Biochemist: The target is a bacterial DUF4180 domain-containing protein: MEIIEHSLKGIKVAEVISNEIIIQNLEDAIDLMGNIYYQGFDKLILYQKNITADFFDLKTKLAGDILQKFAQYQLPLIIIGDFSIYSSKSLNDFIYESNQGRQVRFQSSLNEALNVL

The starting nanobody, numbered sequentially along its chain, is: QVQLVESGGGLVQPGGSLRLSCAASGFIGGLDIYGWYRQAPGKQRELVARFVIGIGTGYADSVKGRFTISGDNAKNTVYLQMNSLKPEDTAVYYCNAQKDSPYPGFGEDGYWGQGTQVTVSS

Folding the sequences together gives this model.
């Protein structure tokens, strides 16, 4: 796992780079979030490919548990991926509602993710 | 077809500097993300710097403050200025160019140069 630091408009954004699943469960998310927070980053960018598919199945409650932790740390999260591959109405509604706020956003590219800062 | 040609590698003493260039040619429209990667013997290829056209730059912690990535849009060229070089910076350096897609920077997407050797040794 590697972290790329982007410094834009006085904020530090961490982009996590990996060829592997980084978030398998809640414990992994807490460990990553603690690392990012301790290093003084203001926002975190994760890629869909680095997050377990269970996150995107709302019946597992994993997304709710993880995102509640990000909210507790006040660490905004941007997830980059292709979300058009999901047909679940509840997931699509969740993504739409999330994108109305600033705590978690689902974006389709790095350019878009860095632009919403 | 896109071609990326790296240049500027070589042998340098610790504390020295090198400037790498990556010249892009062909149909480069839509290639908005450029990066420098490096691979030392026996190690995995790692991203050290990103240049996102119109947005800005990003750096790995191991090179931050020593390396600077920049672009010259008129020449379709991306540069890596490497200062305060250390023996640990010894690697083959690769340029990568990708579209701004959901999965940038994962090696199998976009275009790669053939690499240029950087050796830091006394």
């Amino acid at each position: 796992m590697e972290i790329i630091e982007h410094s834009l408009k006085g904020i530090k954004v961490a982009e996590v780079i990996s060829n592997e699943i980084i978030i398998q469960n809640l414990e992994d998310a807490i460990d990553l979030m603690g690392n990012i927070y301790y290093q003084g980053f203001d926002k975190l960018i994760l890629y869909q490919k680095n997050i377990t598919a269970d996150f995107f199945d709302l019946k597992t409650k994993l997304a709710g548990d993880i995102l509640q932790k990000f909210a507790q740390y006040q660490l905004p999260l941007i997830i980059i991926g292709d979300f058009s591959i999901y047909s679940s109405k509840s997931l699509n509604d969740f993504i739409y509602e999330s994108n109305q706020g600033r705590q978690v956003r689902f974006q389709s590219s790095l350019n878009e993710a860095l632009n919403v800062l | 077809q896109v071609q990326l040609v790296e240049s500027g590698g070589g042998l340098v003493q610790p504390g020295g500097s090198l400037r790498l260039s990556c010249a892009a040619s062909g149909f480069i429209g839509g290639l908005d993300i450029y990066g420098w990667y490096r691979q030392a013997p026996g190690k995995q290829r790692e991203l050290v710097a990103r240049f996102v056209i119109g947005i800005g730059t990003g750096y790995a912690d191991s090179v931050k403050g020593r390396f600077t990535i920049s672009g010259d849009n008129a020449k379709n060229t991306v540069y890596l200025q490497m200062n305060s070089l250390k023996p640990e910076d010894t690697a083959v350096y690769y340029c990568n160019a990708q579209k701004d897609s959901p999965y940038p920077g994962f090696g199998e997407d976009g275009y790669w140069g053939q690499g240029t050797q950087v050796t830091v040794s006394s």

Structural biologist: All structures and binding changes here are computed, and none is confirmed by measurement.

Biochemist: What does R50K do in the nanobody's CDR2?

Structural biologist: R50 forms a salt bridge with target E15 and rests against target L110. The swap is predicted to be harmful. Lysine keeps both contacts, so these don't explain the result, though CDR3 loses hydrogen bonds to target S109 and Q48 while gaining one to D82.

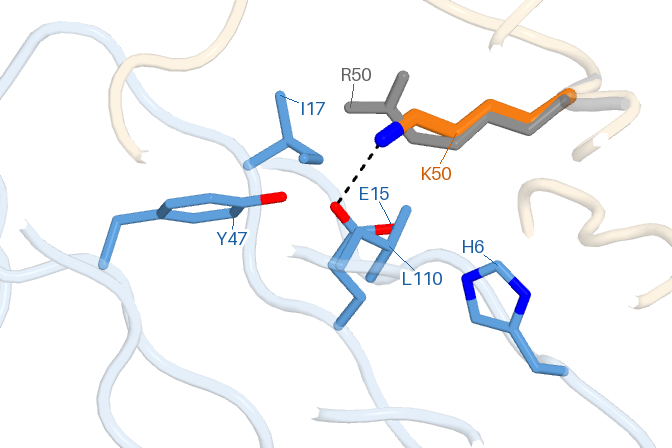
R50K near target E15 and L110, with the old side chain gray, the new one orange and target residues blue. Here and below, any dashes link polar atoms that lie close in one sampled model; the text goes by what most predictions agree on, which may be fewer bonds.

Biochemist: And D100L, in CDR3?

Structural biologist: D100 hydrogen-bonds to target S109 and to the backbone of L110 and N111. Leucine is expected to hurt badly, leaving no reliable binding pose. Aspartate probably caps the start of that target helix, which a hydrocarbon cannot do.

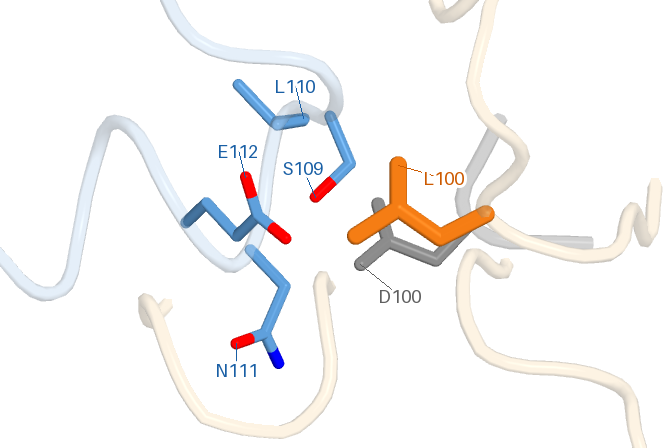
D100L overlaid on the earlier pose, beside target S109, L110 and N111.

Biochemist: What about I55H in CDR2?

Structural biologist: I55 lies against target L8, N111 and L114. This step is predicted to be harmful. Histidine adds hydrogen bonds to target N111 and N115 but leaves L8, suggesting that nonpolar fit matters more here.

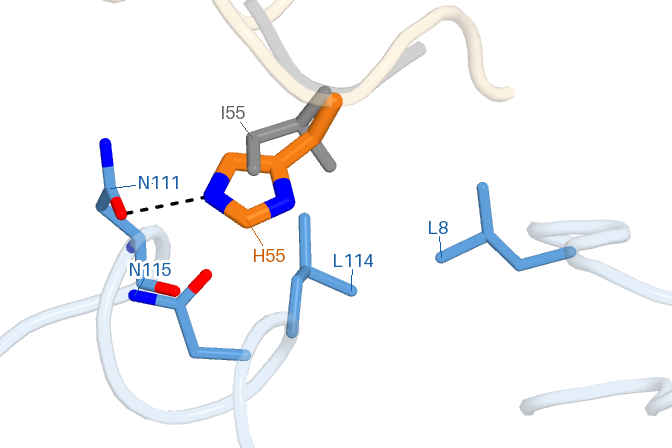
I55H among target L8, N111, L114 and N115.

Biochemist: How does Y103W fare in CDR3?

Structural biologist: Y103 hydrogen-bonds to target Q48 and leans on K49. Tryptophan is expected to hurt. It touches both without making the hydrogen bond, and its larger ring may fit less well.

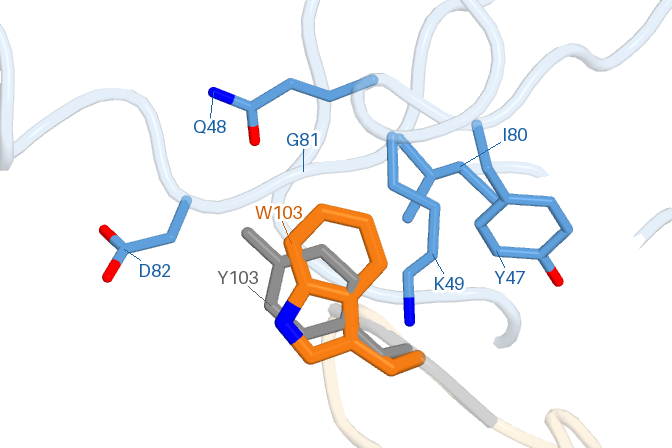
Y103W beside target Q48 and K49.

Biochemist: Suppose I55V comes together with S101G in CDR3?

Structural biologist: I55 contacts target L8, N111 and L114, while S101 only grazes target S108 through L110. The pair is predicted to be helpful and enters the working design. Valine keeps target N111 and L114, and glycine additionally brushes I80. CDR3 loses its hydrogen bonds to target S109 and Q48, and P104 replaces Y103 against target K49. Smaller side chains may ease the fit, but neither swap can be credited alone.

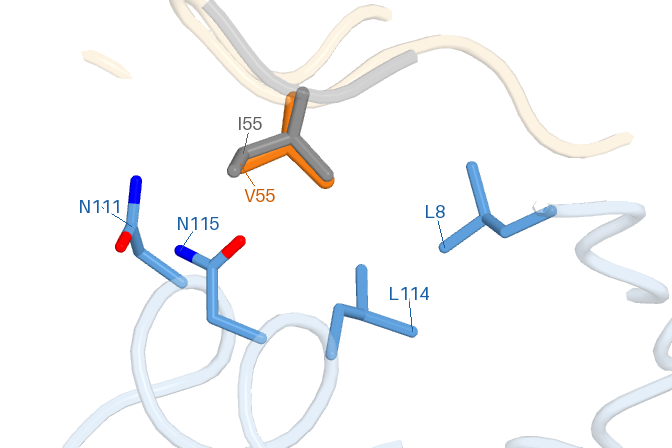
I55V near target L8, N111 and L114.

Biochemist: Then P104A, in the same CDR3 loop?

Structural biologist: P104 now sits against target K49. Alanine is expected to help, and it is carried forward. It contacts target Y47, the backbone of binder G105 gains a hydrogen bond to that tyrosine, and V55 reaches target L8. Removing proline's ring plausibly lets the loop settle.

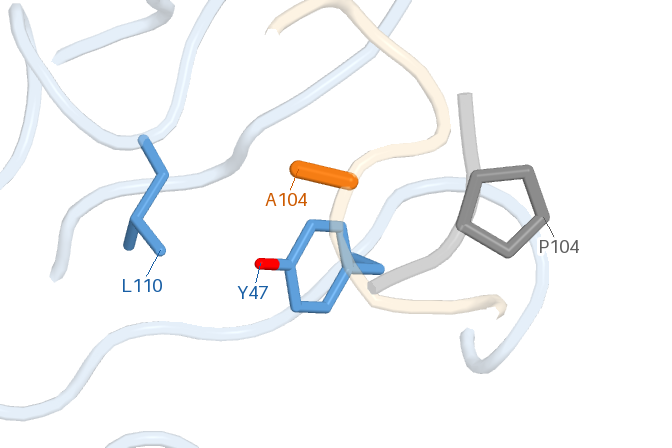
P104A near target Y47 and L110, with the old binder overlaid on the new pose.

Biochemist: What happens with G58V in CDR2?

Structural biologist: G58 just skims the target strand at I4, E5 and H6. The swap is predicted to be very harmful, and no convincing complex emerges. A side chain here may crowd that strand, where neighboring binder Y59 pairs backbone to backbone with target E5.

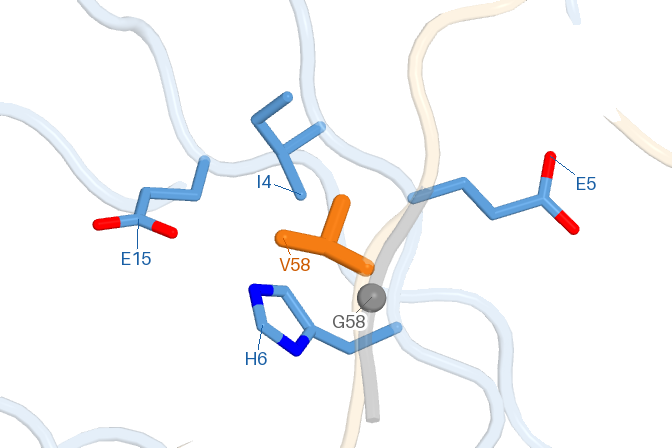
G58V overlaid on the earlier pose, beside target I4, E5 and H6.

Biochemist: And F106Y in CDR3?

Structural biologist: F106 rests on target K49. Tyrosine is predicted to be harmless, with no real gain, so phenylalanine stays. The new ring touches target N19 instead, apparently an even trade.

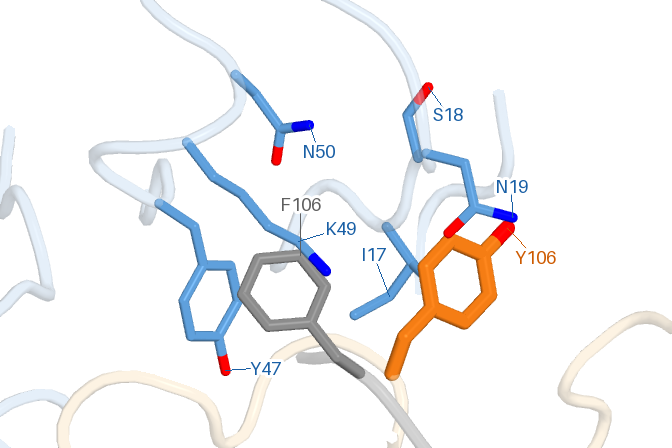
F106Y near target N19 and K49.

Biochemist: What if D100E is combined with F106L?

Structural biologist: D100 grips the target backbone at L110 and N111, and F106 contacts target K49. Together the swaps are expected to hurt greatly. Glutamate hydrogen-bonds to target N111 but loses the backbone bonds, while leucine moves to target I17 and Y47. The bond from binder G105 to target Y47 also goes. Glutamate may be too long to cap the helix, though the two effects can't be separated.

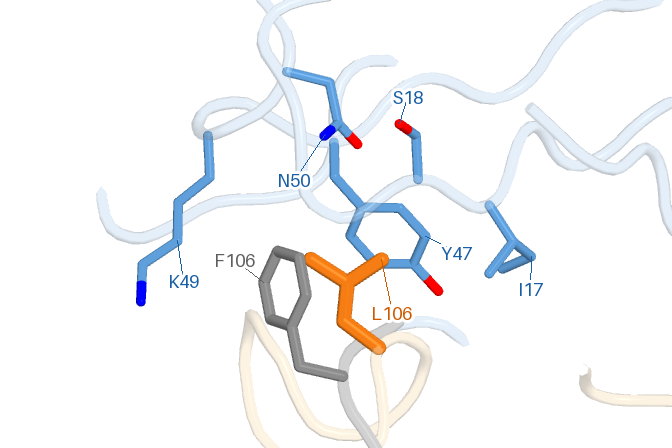
F106L near target I17, Y47 and K49.

Biochemist: How about Y103H?

Structural biologist: In the working design, Y103 makes only glancing contact with target D82. Histidine is expected to make little difference and isn't adopted. It has no lasting target contact, but there seems to be little to lose in this pose.

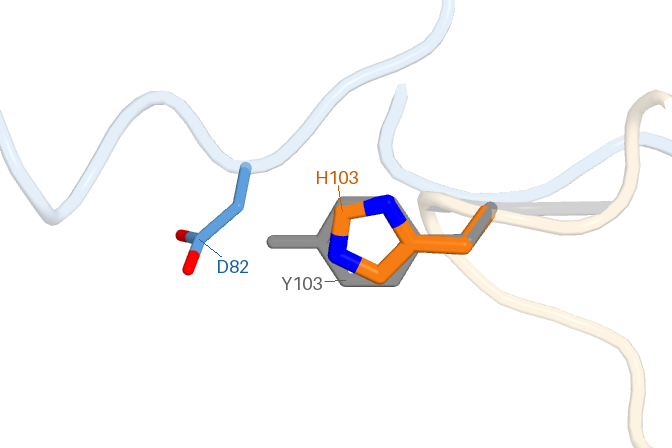
Y103H near target D82.

Biochemist: What does R50Y do?

Structural biologist: R50 lies against target H6, E15 and L110, with its salt bridge to E15. Tyrosine is predicted to be severely harmful. No dependable pose results, probably because a bulky neutral ring cannot replace a flexible, positively charged partner for the glutamate.

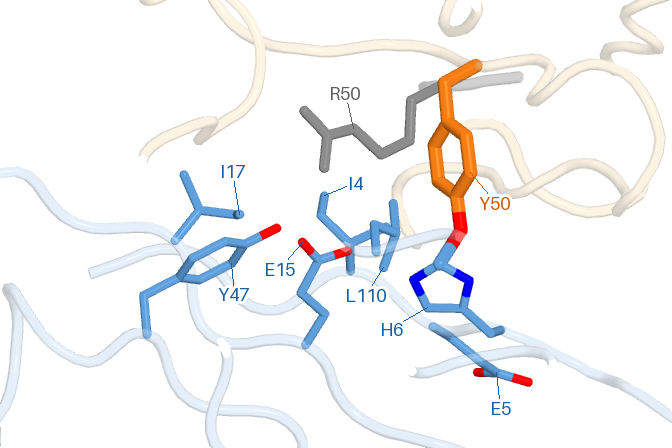
R50Y near target H6, E15 and L110.

Biochemist: And G58L?

Structural biologist: G58 lightly brushes target I4 through H6. Leucine is expected to hurt a great deal, with the placement of the nanobody left uncertain. As with valine, the likely problem is a lack of room.

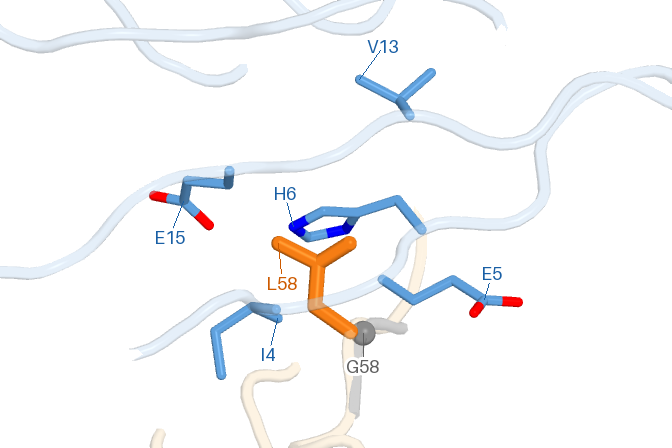
G58L overlaid on the earlier pose, near target I4, E5 and H6.

Biochemist: What about G58V with P102Y in CDR3?

Structural biologist: G58 borders the target's I4 to H6 strand, and P102 nestles against target G81, D82 and S108. This step is predicted to be very harmful and yields no credible pose. G58V does that alone, so we learn little about P102Y.

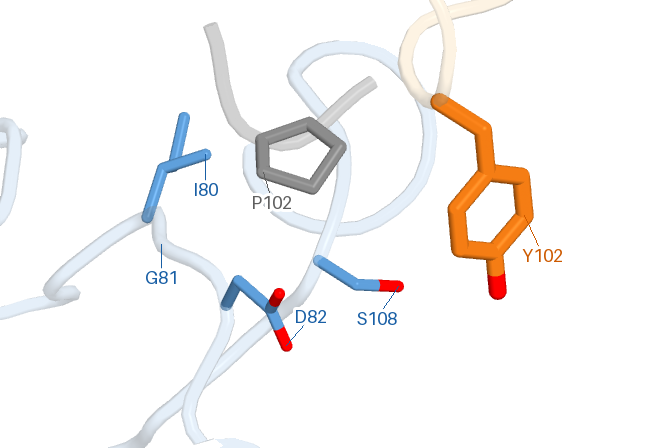
P102Y overlaid on the earlier pose, near target G81, D82 and S108.

Biochemist: How does R50S fare?

Structural biologist: R50 spans target H6, E15 and L110. Expect serine to hurt badly, and the modelled complex is no longer trustworthy. Being short and neutral, it presumably neither fills the space nor pairs with target E15. Lysine, which keeps the charge, costs less.

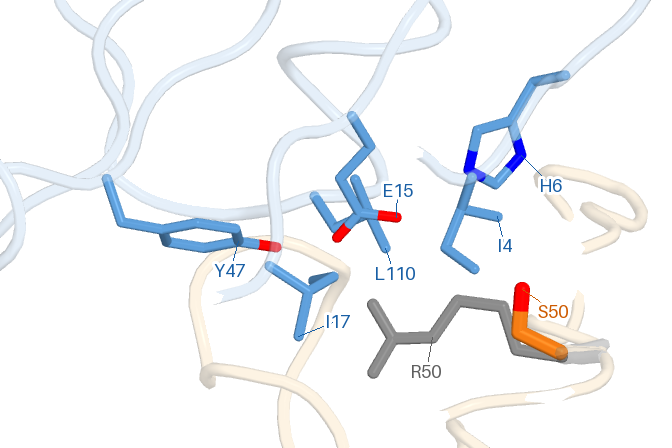
R50S overlaid on the earlier pose, near target H6, E15 and L110.

Biochemist: And Y59I in CDR2, together with D100L?

Structural biologist: Y59 shares a backbone hydrogen bond with target E5, and D100 bonds to the target backbone at L110 and N111. The combination is predicted to be highly harmful, with no well-defined pose. D100L has that effect by itself in an earlier design, so the role of Y59I remains open.

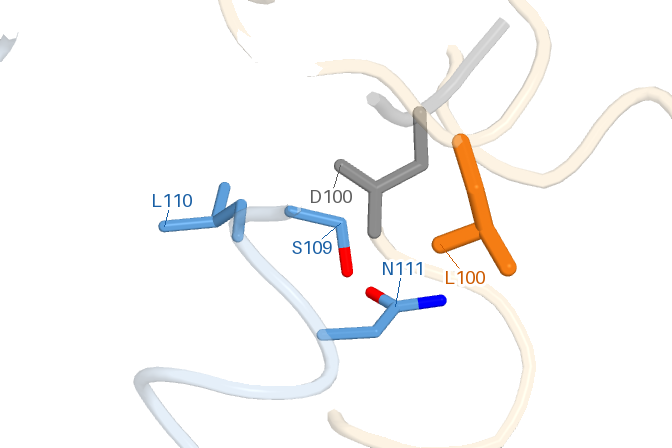
D100L beside target S109, L110 and N111.

Biochemist: What does E108D do in CDR3?

Structural biologist: Binder E108 has no persistent contact with the target. Shortening it is expected to help, and the swap joins the working design. Aspartate makes no steady contact either, but binder Y103 now meets target K49, and F106 adds target Y47 and N50. The effect is probably indirect, through the shape of the loop.

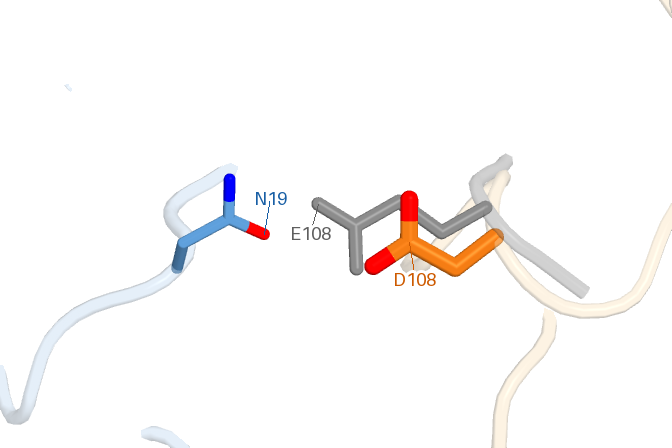
E108D with target N19.

Biochemist: And V55F?

Structural biologist: V55 fits against target L8, N111 and L114. Phenylalanine is predicted to be very harmful. It reaches target H6 and keeps L8 and L114, but loses N111. Binder V52 also leaves target L110, and CDR3 sheds some contact with target K49 and N50. The ring seems too large, shifting the surrounding interface.

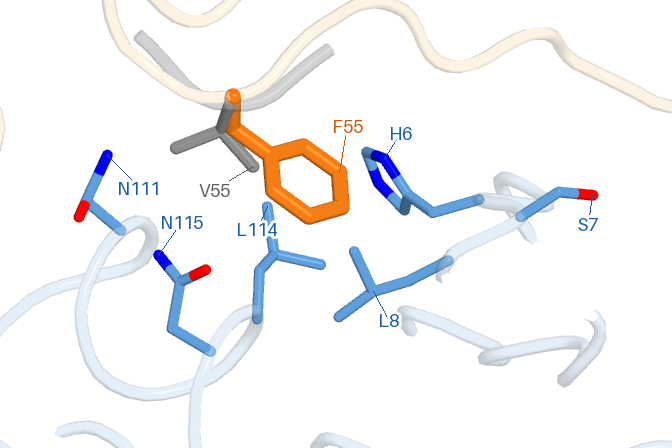
V55F among target H6, L8, N111 and L114.

Biochemist: Which design comes out best overall?

Structural biologist: The one carrying I55V, S101G, P104A and E108D. It has a confidently modelled interface and is predicted to bind far better than the start: QVQLVESGGGLVQPGGSLRLSCAASGFIGGLDIYGWYRQAPGKQRELVARFVIGVGTGYADSVKGRFTISGDNAKNTVYLQMNSLKPEDTAVYYCNAQKDGPYAGFGDDGYWGQGTQVTVSS

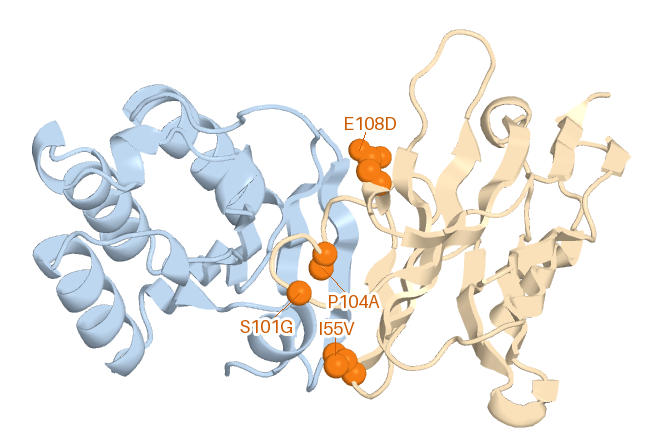
The final complex, with the target pale blue, the binder pale orange and the changed side chains as orange spheres.

Biochemist: So what does this target want from a binder?

Structural biologist: The predictions favor arginine at binder position 50, pairing with target E15, and aspartate at 100, bonding to the target backbone at L110 and N111. They favor glycine at 58, next to the backbone pairing of binder Y59 with target E5, and a compact nonpolar side chain at 55, against target L8 and L114. Binder I33 and V52 add nonpolar contact with target L110, while framework L47 meets target I4 and I17, and framework K64 forms a salt bridge with target E5.

In CDR3, they favor alanine at 104 beside target Y47, aspartate at 108, and phenylalanine or tyrosine at 106. Glycine at 101 has support only together with valine at 55. The changes to avoid are replacing R50, especially with a neutral residue, putting leucine at 100, adding bulk at 58, and placing a ring at 55 or tryptophan at 103.